The target is a tetratricopeptide repeat-containing protein from Lachnospiraceae.

Target sequence: MNKDIPEMLIRAQELQKGGDYTYSRKLYKEFFECNDTHPLRFKALFEVADNYYHAKDYKSAMHGYEDFLEYCSVQEDVTEQESGWIDAYTKLANSRLEMIEQAKNKGKSVIIECSPEQFVTRHIAMSFGFKYQGEQDECSIYKLQVIK

Starting binder sequence: MSAREALGLSEEEWARLLERFRDAAERNYRAGVPPSALAAVARALDVAQRPDPFDLPEYRLRLPGGRRFSVRVEPSV

This is the structural model for those sequences.
Amino acid sequence: MNKDIPEMLIRAQELQKGGDYTYSRKLYKEFFECNDTHPLRFKALFEVADNYYHAKDYKSAMHGYEDFLEYCSVQEDVTEQESGWIDAYTKLANSRLEMIEQAKNKGKSVIIECSPEQFVTRHIAMSFGFKYQGEQDECSIYKLQVIK
Amino acid sequence: MSAREALGLSEEEWARLLERFRDAAERNYRAGVPPSALAAVARALDVAQRPDPFDLPEYRLRLPGGRRFSVRVEPSV
């Protein structure tokens, strides 16, 4: 763990954990653009894409991972520490891209999320063939997979 | 205001949506389901059948009593 982790990246990580993907992404992007030799620039660029992924903006995430991979591919004279970051994040970026590509081929699903015990949602779910999936964050979840 | 107007759909778009889900939509409307909730579900179902894998909308609503209701399209897994 680096003792001198920039405060900007600490804040970006906290924002991401808190679900503020827009501001987290902006901080990571600013760090990358302003710190062209810092070893954590690889993490910052990767996290721009990963904030899109967590926000479920898969089109932007895919472009972001591709940009990251290209950036890494043209780096020369990287340190051993930087090589480690590149290797780890390249593996993760490729895994994300593969998962997005598989999702494109499996079609789409519709998800209803609502406060529990809603007559309205139960009636819709039964009428349209949604299946109850359980409870999450004090909400009922219903899903219908749409076959292509 | 009708469900069609709430979603900003043309008469032709609305007719195609209703034809696909006609009986279910009418039962829900007659049962007192708010037009906005029904329209959101119908629109999501229509988008989910389209081939564009990146067309993944989310509709967030507040129903009577301040209750949360959201409908979203996701890739299947």

All structures and binding effects described here were predicted by computation, and none was measured.

## Variant 1: position 28

The binder replacement Asn28→Gln came out behind the starting design in the prediction. From the binder's third helix, Asn28 had hydrogen-bonded to the target's His123 and Ser127. Glutamine, one methylene longer, kept a contact with target Ile124 but bonded to the backbone of target Val120 instead. The extra reach may have suited this helix-to-helix contact poorly, and the replacement was dropped.

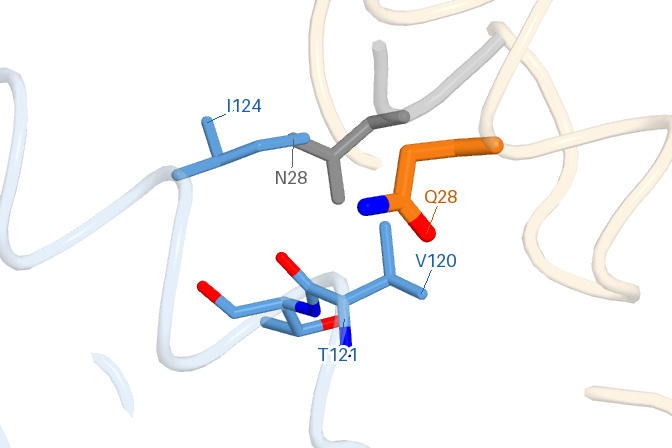
Binder Asn28→Gln near target Val120, Thr121 and Ile124, with the old binder laid onto the new pose, the old side chain gray, the new one orange and target residues blue. Here and below, any dashes link polar atoms that lie close in one sampled model; only those that persist from model to model count as bonds in the text.

## Variant 2: position 44

Ala44→Leu, in the binder's fourth helix, weakened the modelled interaction. Alanine had rested against the target's Val110, whereas the larger leucine only grazed it, and binder Asn28 lost its hydrogen bonds to the target. The added bulk may have shifted the helices rather than filled a gap, so alanine stayed.

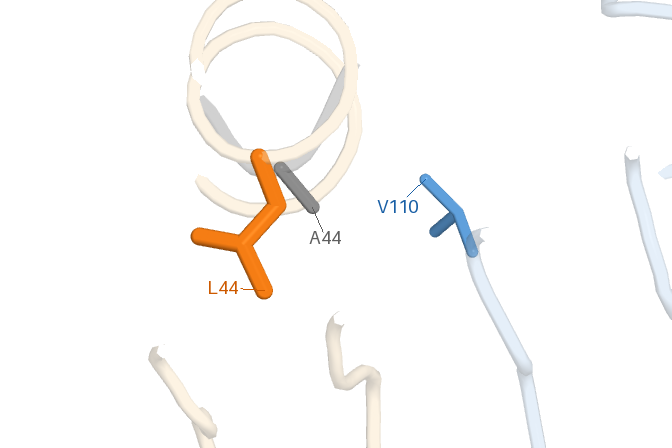
Binder Ala44→Leu beside target Val110.

## Variant 3: positions 21, 24, 27 and 45

With Phe21→Leu, Ala24→Val, Arg27→Met and Leu45→Ile, the binder was less likely to bind, by the model. Leu21 retained little of phenylalanine's contact with the target's Phe128, while Val24 and Met27 lost touch with target Ser127. Ile45 still met Phe128 but traded target Val110 for Leu144. Thinner coverage around Phe128 was a plausible cause, though no single replacement could be blamed, and none was kept.

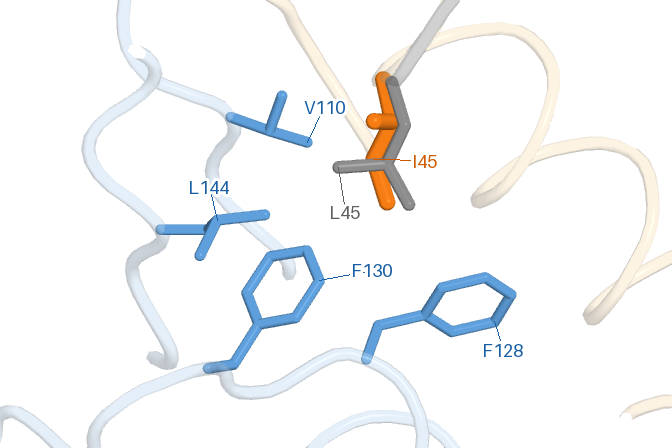
Binder Leu45→Ile among target Val110, Phe128, Phe130 and Leu144.

## Variant 4: positions 49, 54, 68 and 72

Gln49→Met, Phe54→Met, Arg68→Tyr and Arg72→Lys together put the binder behind in the prediction. Met49 settled against the target's Val146, and Met54 moved from target Tyr58 to Tyr53 and Met99. In the binder's second strand, Lys72 preserved the salt bridge to target Glu113, but Tyr68 lost arginine's backbone pairing with target Ser115, lying against Glu113, Cys114 and Cys139 instead. Fraying of the paired strands may have outweighed the new contacts, and the set was discarded.

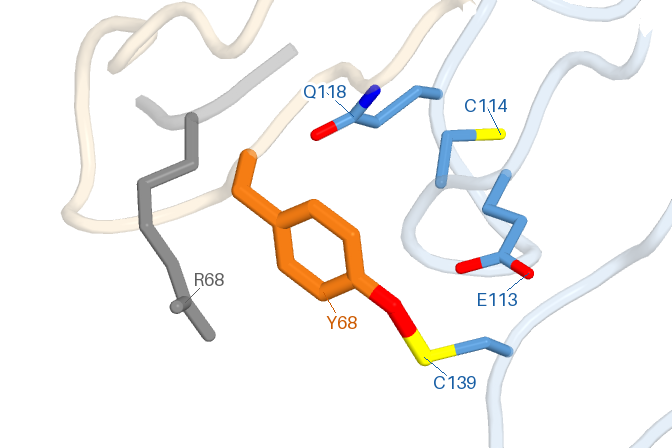
Binder Arg68→Tyr near target Glu113, Cys114, Gln118 and Cys139, with the old binder laid onto the new pose.

## Variant 5: positions 33, 54, 56 and 71

Val33→Asn, Phe54→Asn, Leu56→Val and Val71→Phe made binding far less likely, by the model. The original residues had touched the target's Val120 and Ile124, Tyr58, Lys108, and Ile112, respectively. The variant could not be placed reliably on the target, so its contacts offered no explanation. The starting sequence remained the best design so far.

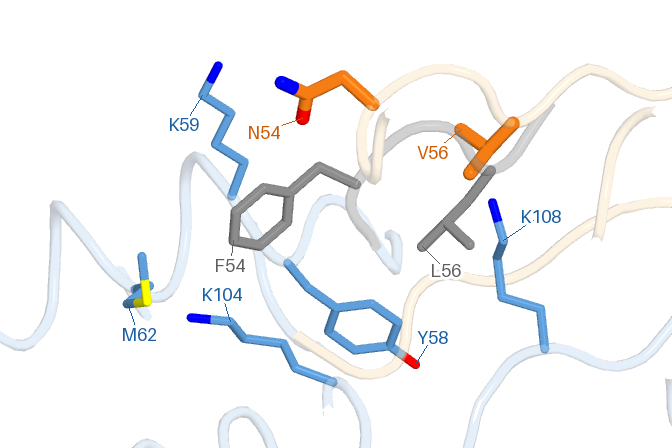
Binder Phe54→Asn and Leu56→Val near target Tyr58, Lys59, Lys104 and Lys108, with the variant laid onto the earlier design's pose.

## Variant 6: position 55

The modelled interaction got weaker with Asp55→Tyr. This binder loop position went from brushing the target's Lys108 to hydrogen-bonding with it through the backbone, which requires no particular side chain. Binder Ala24 meanwhile lost target Phe128, and binder Asn28 lost its hydrogen bonds. Removing a negative charge near a lysine may also have hurt, and aspartate was retained.

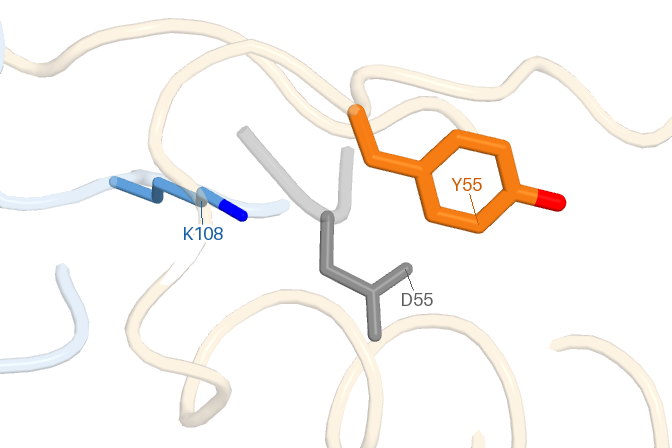
Binder Asp55→Tyr beside target Lys108.

## Variant 7: positions 37, 51, 54 and 67

Ala37→Val, Pro51→Asp, Phe54→Asp and Arg67→Gln came out ahead in the prediction. Where proline had made no lasting contact, Asp51 formed a salt bridge with the target's Lys148. Asp54 gave up target Tyr58 to lie against Lys59 and bond to its backbone, although this brought it near the like-charged target Asp57. Val37 still only skimmed target Ile124, and Gln67 maintained the contact with target Gln118.

A more acidic loop plausibly suited the surrounding target lysines, but the replacements were not tested separately. All four were carried forward as the best design so far.

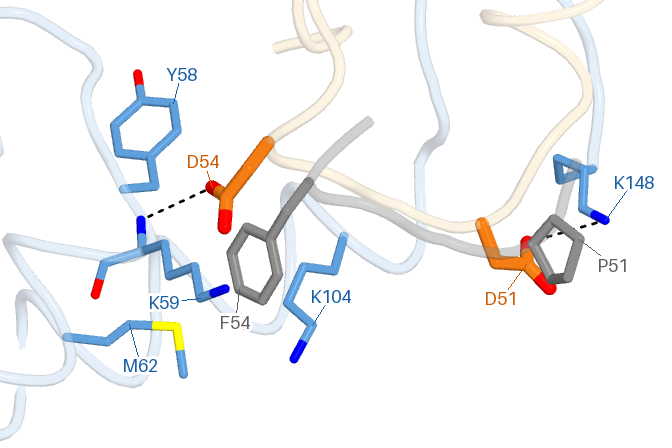
Binder Phe54→Asp and Pro51→Asp near target Tyr58, Lys59, Lys104 and Lys148.

## Variant 8: positions 48, 68, 72 and 74

Ala48→Val, Arg68→Ser, Arg72→Met and Glu74→Leu fell far behind the best design so far in the prediction. Ala48 had sat against the target's Val146, while the other three had paired with the target strand at Ser115, Ile111 and Ser109. No dependable arrangement of the complex emerged, leaving the cause uncertain. Methionine could not have kept Arg72's salt bridge to target Glu113, which may have contributed. The set was dropped.

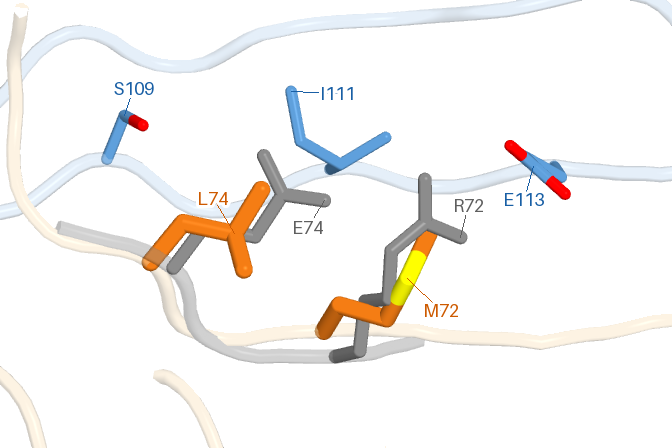
Binder Arg72→Met and Glu74→Leu near target Ser109, Ile111 and Glu113.

## Variant 9: positions 24, 56, 63 and 69

The modelled interaction became much weaker with Ala24→Arg, Leu56→Ile, Leu63→Arg and Phe69→Met. Arg24 added hydrogen bonds to the backbone of the target's Ser127 and Phe128, Ile56 let go of target Lys108, and Arg63 remained peripheral. Met69 kept target Thr121 but exchanged Ile112 for Cys114, and neighboring binder Arg68 came unpaired from target Ser115. The aromatic ring may have helped seat the strand, though its role was not isolated. None was kept.

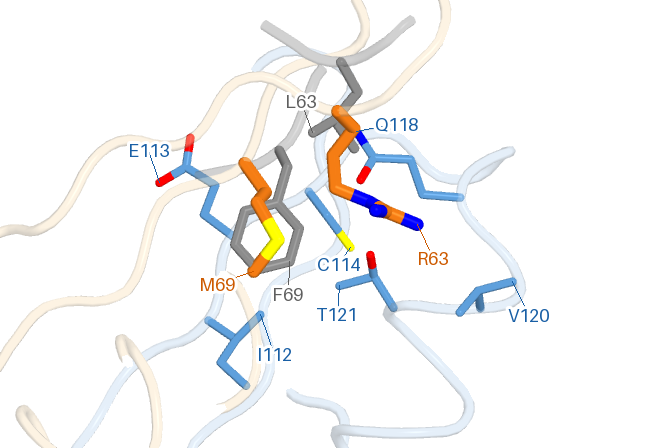
Binder Phe69→Met and Leu63→Arg near target Ile112, Cys114, Gln118, Val120 and Thr121.

## Variant 10: positions 24, 37, 69 and 76

By the model, a binder carrying Ala24→Glu, Val37→Met, Phe69→Gln and Ser76→Gln was much less likely to bind. Glu24 lost alanine's contacts with the target's Ser127 and Phe128. Gln69 left target Ile112 and bonded to Gln118 and Thr121, while Met37 reached into the area phenylalanine had covered. Near the binder's end, Gln76 lacked serine's hydrogen bonds to target Lys108 and Ser109. Polar groups at formerly nonpolar contacts may have been costly, and the set was rejected.

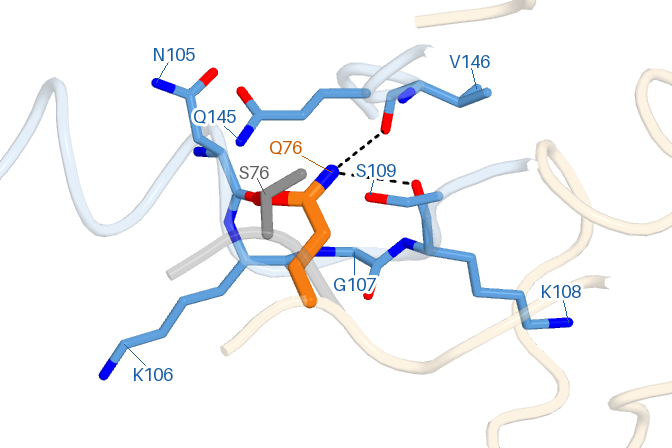
Binder Ser76→Gln near target Lys106, Gly107, Lys108, Ser109 and Gln145.

## Variant 11: position 64

Pro64→Ala left the modelled interaction essentially unchanged. Neither residue made a persistent target contact from the binder's first strand, consistent with a tolerant position, although binder Phe21 lost touch with target Phe128. Proline stayed.

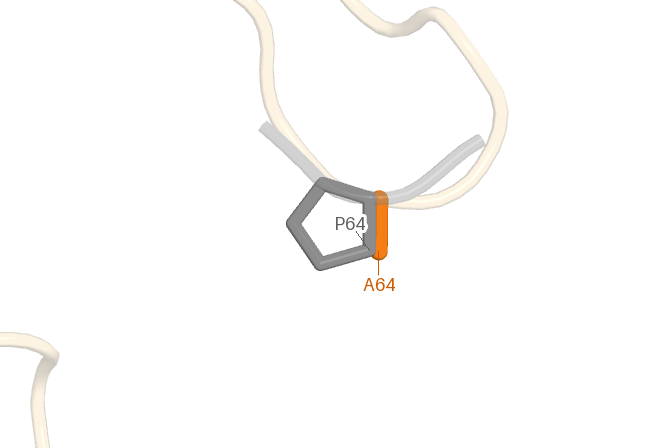
Binder Pro64→Ala, with no target residue close enough to be drawn.

## Variant 12: position 35

Pro35→Leu strengthened the modelled interaction. Neither side chain engaged the target from this position at the start of the binder's fourth helix. Nearby, however, binder Pro34 regained target Val120, and binder Val37 closed against target Ile124. The benefit was probably indirect, with the removal of proline's backbone constraint letting the helix settle. This variant became the best design so far.

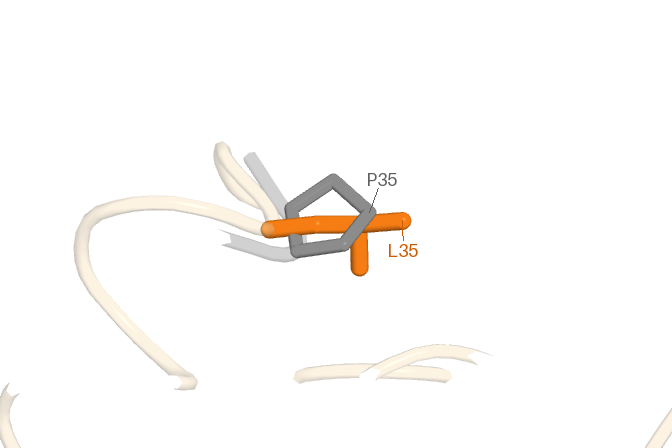
Binder Pro35→Leu, with no target residue close enough to be drawn.

## Variant 13: position 45

Leu45→Ile, this time alone, came out about level in the prediction. Isoleucine again held the target's Phe128 while trading Val110 for Leu144, suggesting that either branched hydrocarbon could serve. It was therefore an unlikely sole cause of variant 3's decline, although the surrounding sequence had since changed. Leucine was retained.

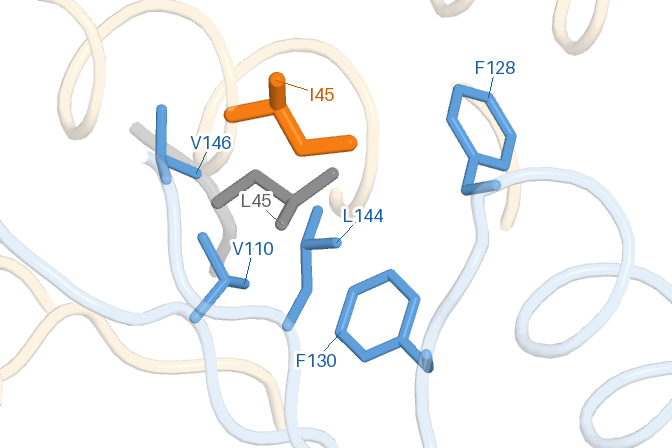
Binder Leu45→Ile among target Val110, Phe128, Phe130, Leu144 and Val146.

## Variant 14: position 37

Val37→Phe left the binder far behind in the prediction. The ring kept valine's contact with the target's Ile124 and added Ile112 and Thr121. Elsewhere, binder Ala24 and Arg27 lost target Ser127, and binder Phe21 lost target Leu144. The larger side chain may have wedged the third helix out of position, so valine stayed.

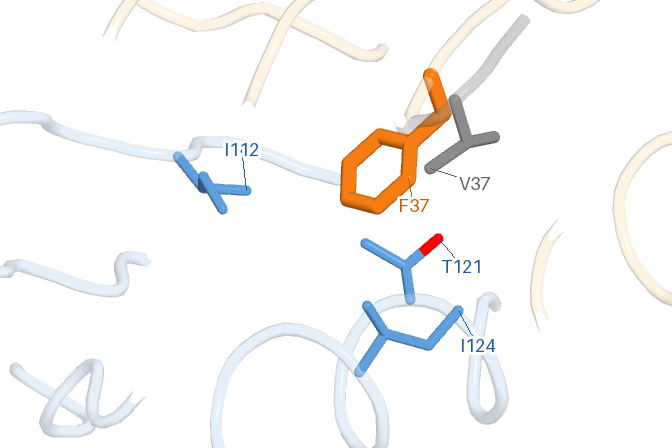
Binder Val37→Phe near target Ile112, Thr121 and Ile124.

## Variant 15: position 37

With Val37→Asn, the modelled interaction got much weaker. Asparagine hydrogen-bonded to the target's Thr121 but abandoned Ile124, and binder Phe21 lost target Phe128 and Leu144. Taken with the phenylalanine result, this suggested that the position needed a side chain both compact and nonpolar. Valine was kept.

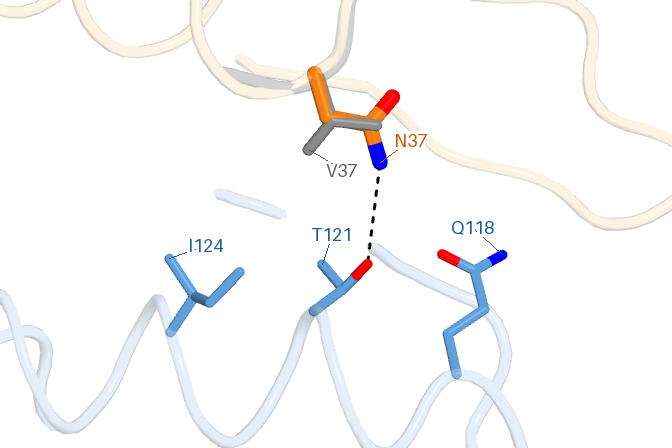
Binder Val37→Asn near target Gln118, Thr121 and Ile124.

## Variant 16: position 70

Ser70→Val made the binder far less likely to bind, by the model. Its backbone pairing with the target's Glu113 survived, and valine generally suits strands, so the local contacts did not explain the drop. Farther away, binder Phe21 lost target Leu144, and binder Ala24 and Arg27 lost target Ser127, hinting at a wider shift. Serine stayed.

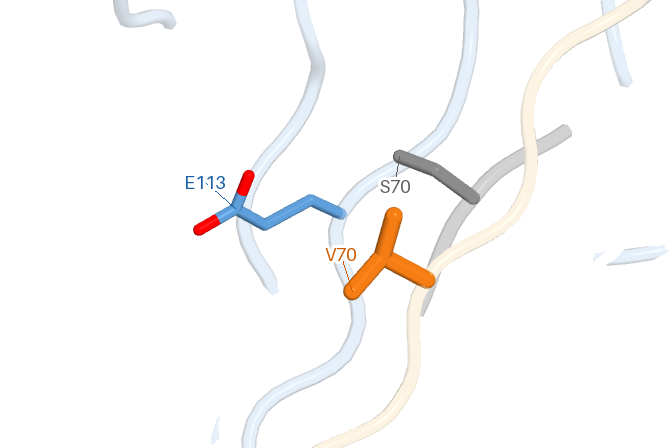
Binder Ser70→Val beside target Glu113.

## What the predictions favor

The best design overall was variant 12, carrying Pro35→Leu, Ala37→Val, Pro51→Asp, Phe54→Asp and Arg67→Gln. It came out far ahead of the start in the prediction, with a confidently modelled interface.

Final binder sequence: MSAREALGLSEEEWARLLERFRDAAERNYRAGVPLSVLAAVARALDVAQRDDPDDLPEYRLRLPGGQRFSVRVEPSV

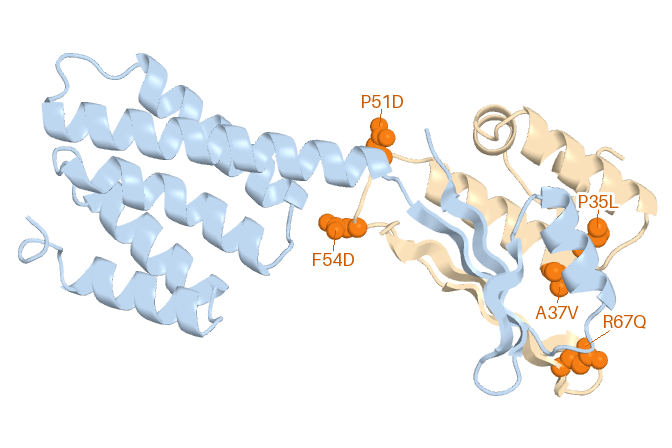
The whole final complex, with the target pale blue, the binder pale orange and the side chains that differ from the start as orange spheres.

The predictions favored a binder strand, residues 68 to 74, paired along target Ser109 to Ser115. Its preferred side chains were Phe69 against target Ile112, serine at 70 and a positive charge at 72 facing target Glu113, with Ser76 hydrogen-bonding just beyond the strand. Of these, only Ser70 was tested alone.

The target's nonpolar patch around Val110, Ile124 and Phe128 was best covered by binder Phe21, small residues at 24 and 44, valine at 37, and leucine or isoleucine at 45. Asparagine was preferred to glutamine at 28, and leucine to proline at 35. An acidic binder loop, with aspartates at 51, 52, 54 and 55, appeared to suit target Lys59, Lys108 and Lys148.

The predictions argued against bulk at binder positions 37 and 44, a polar side chain at 37, and replacements that loosened the strand pairing. Extra local contacts were a poor guide when they came at the expense of the third helix's hold around target Ser127 and Phe128.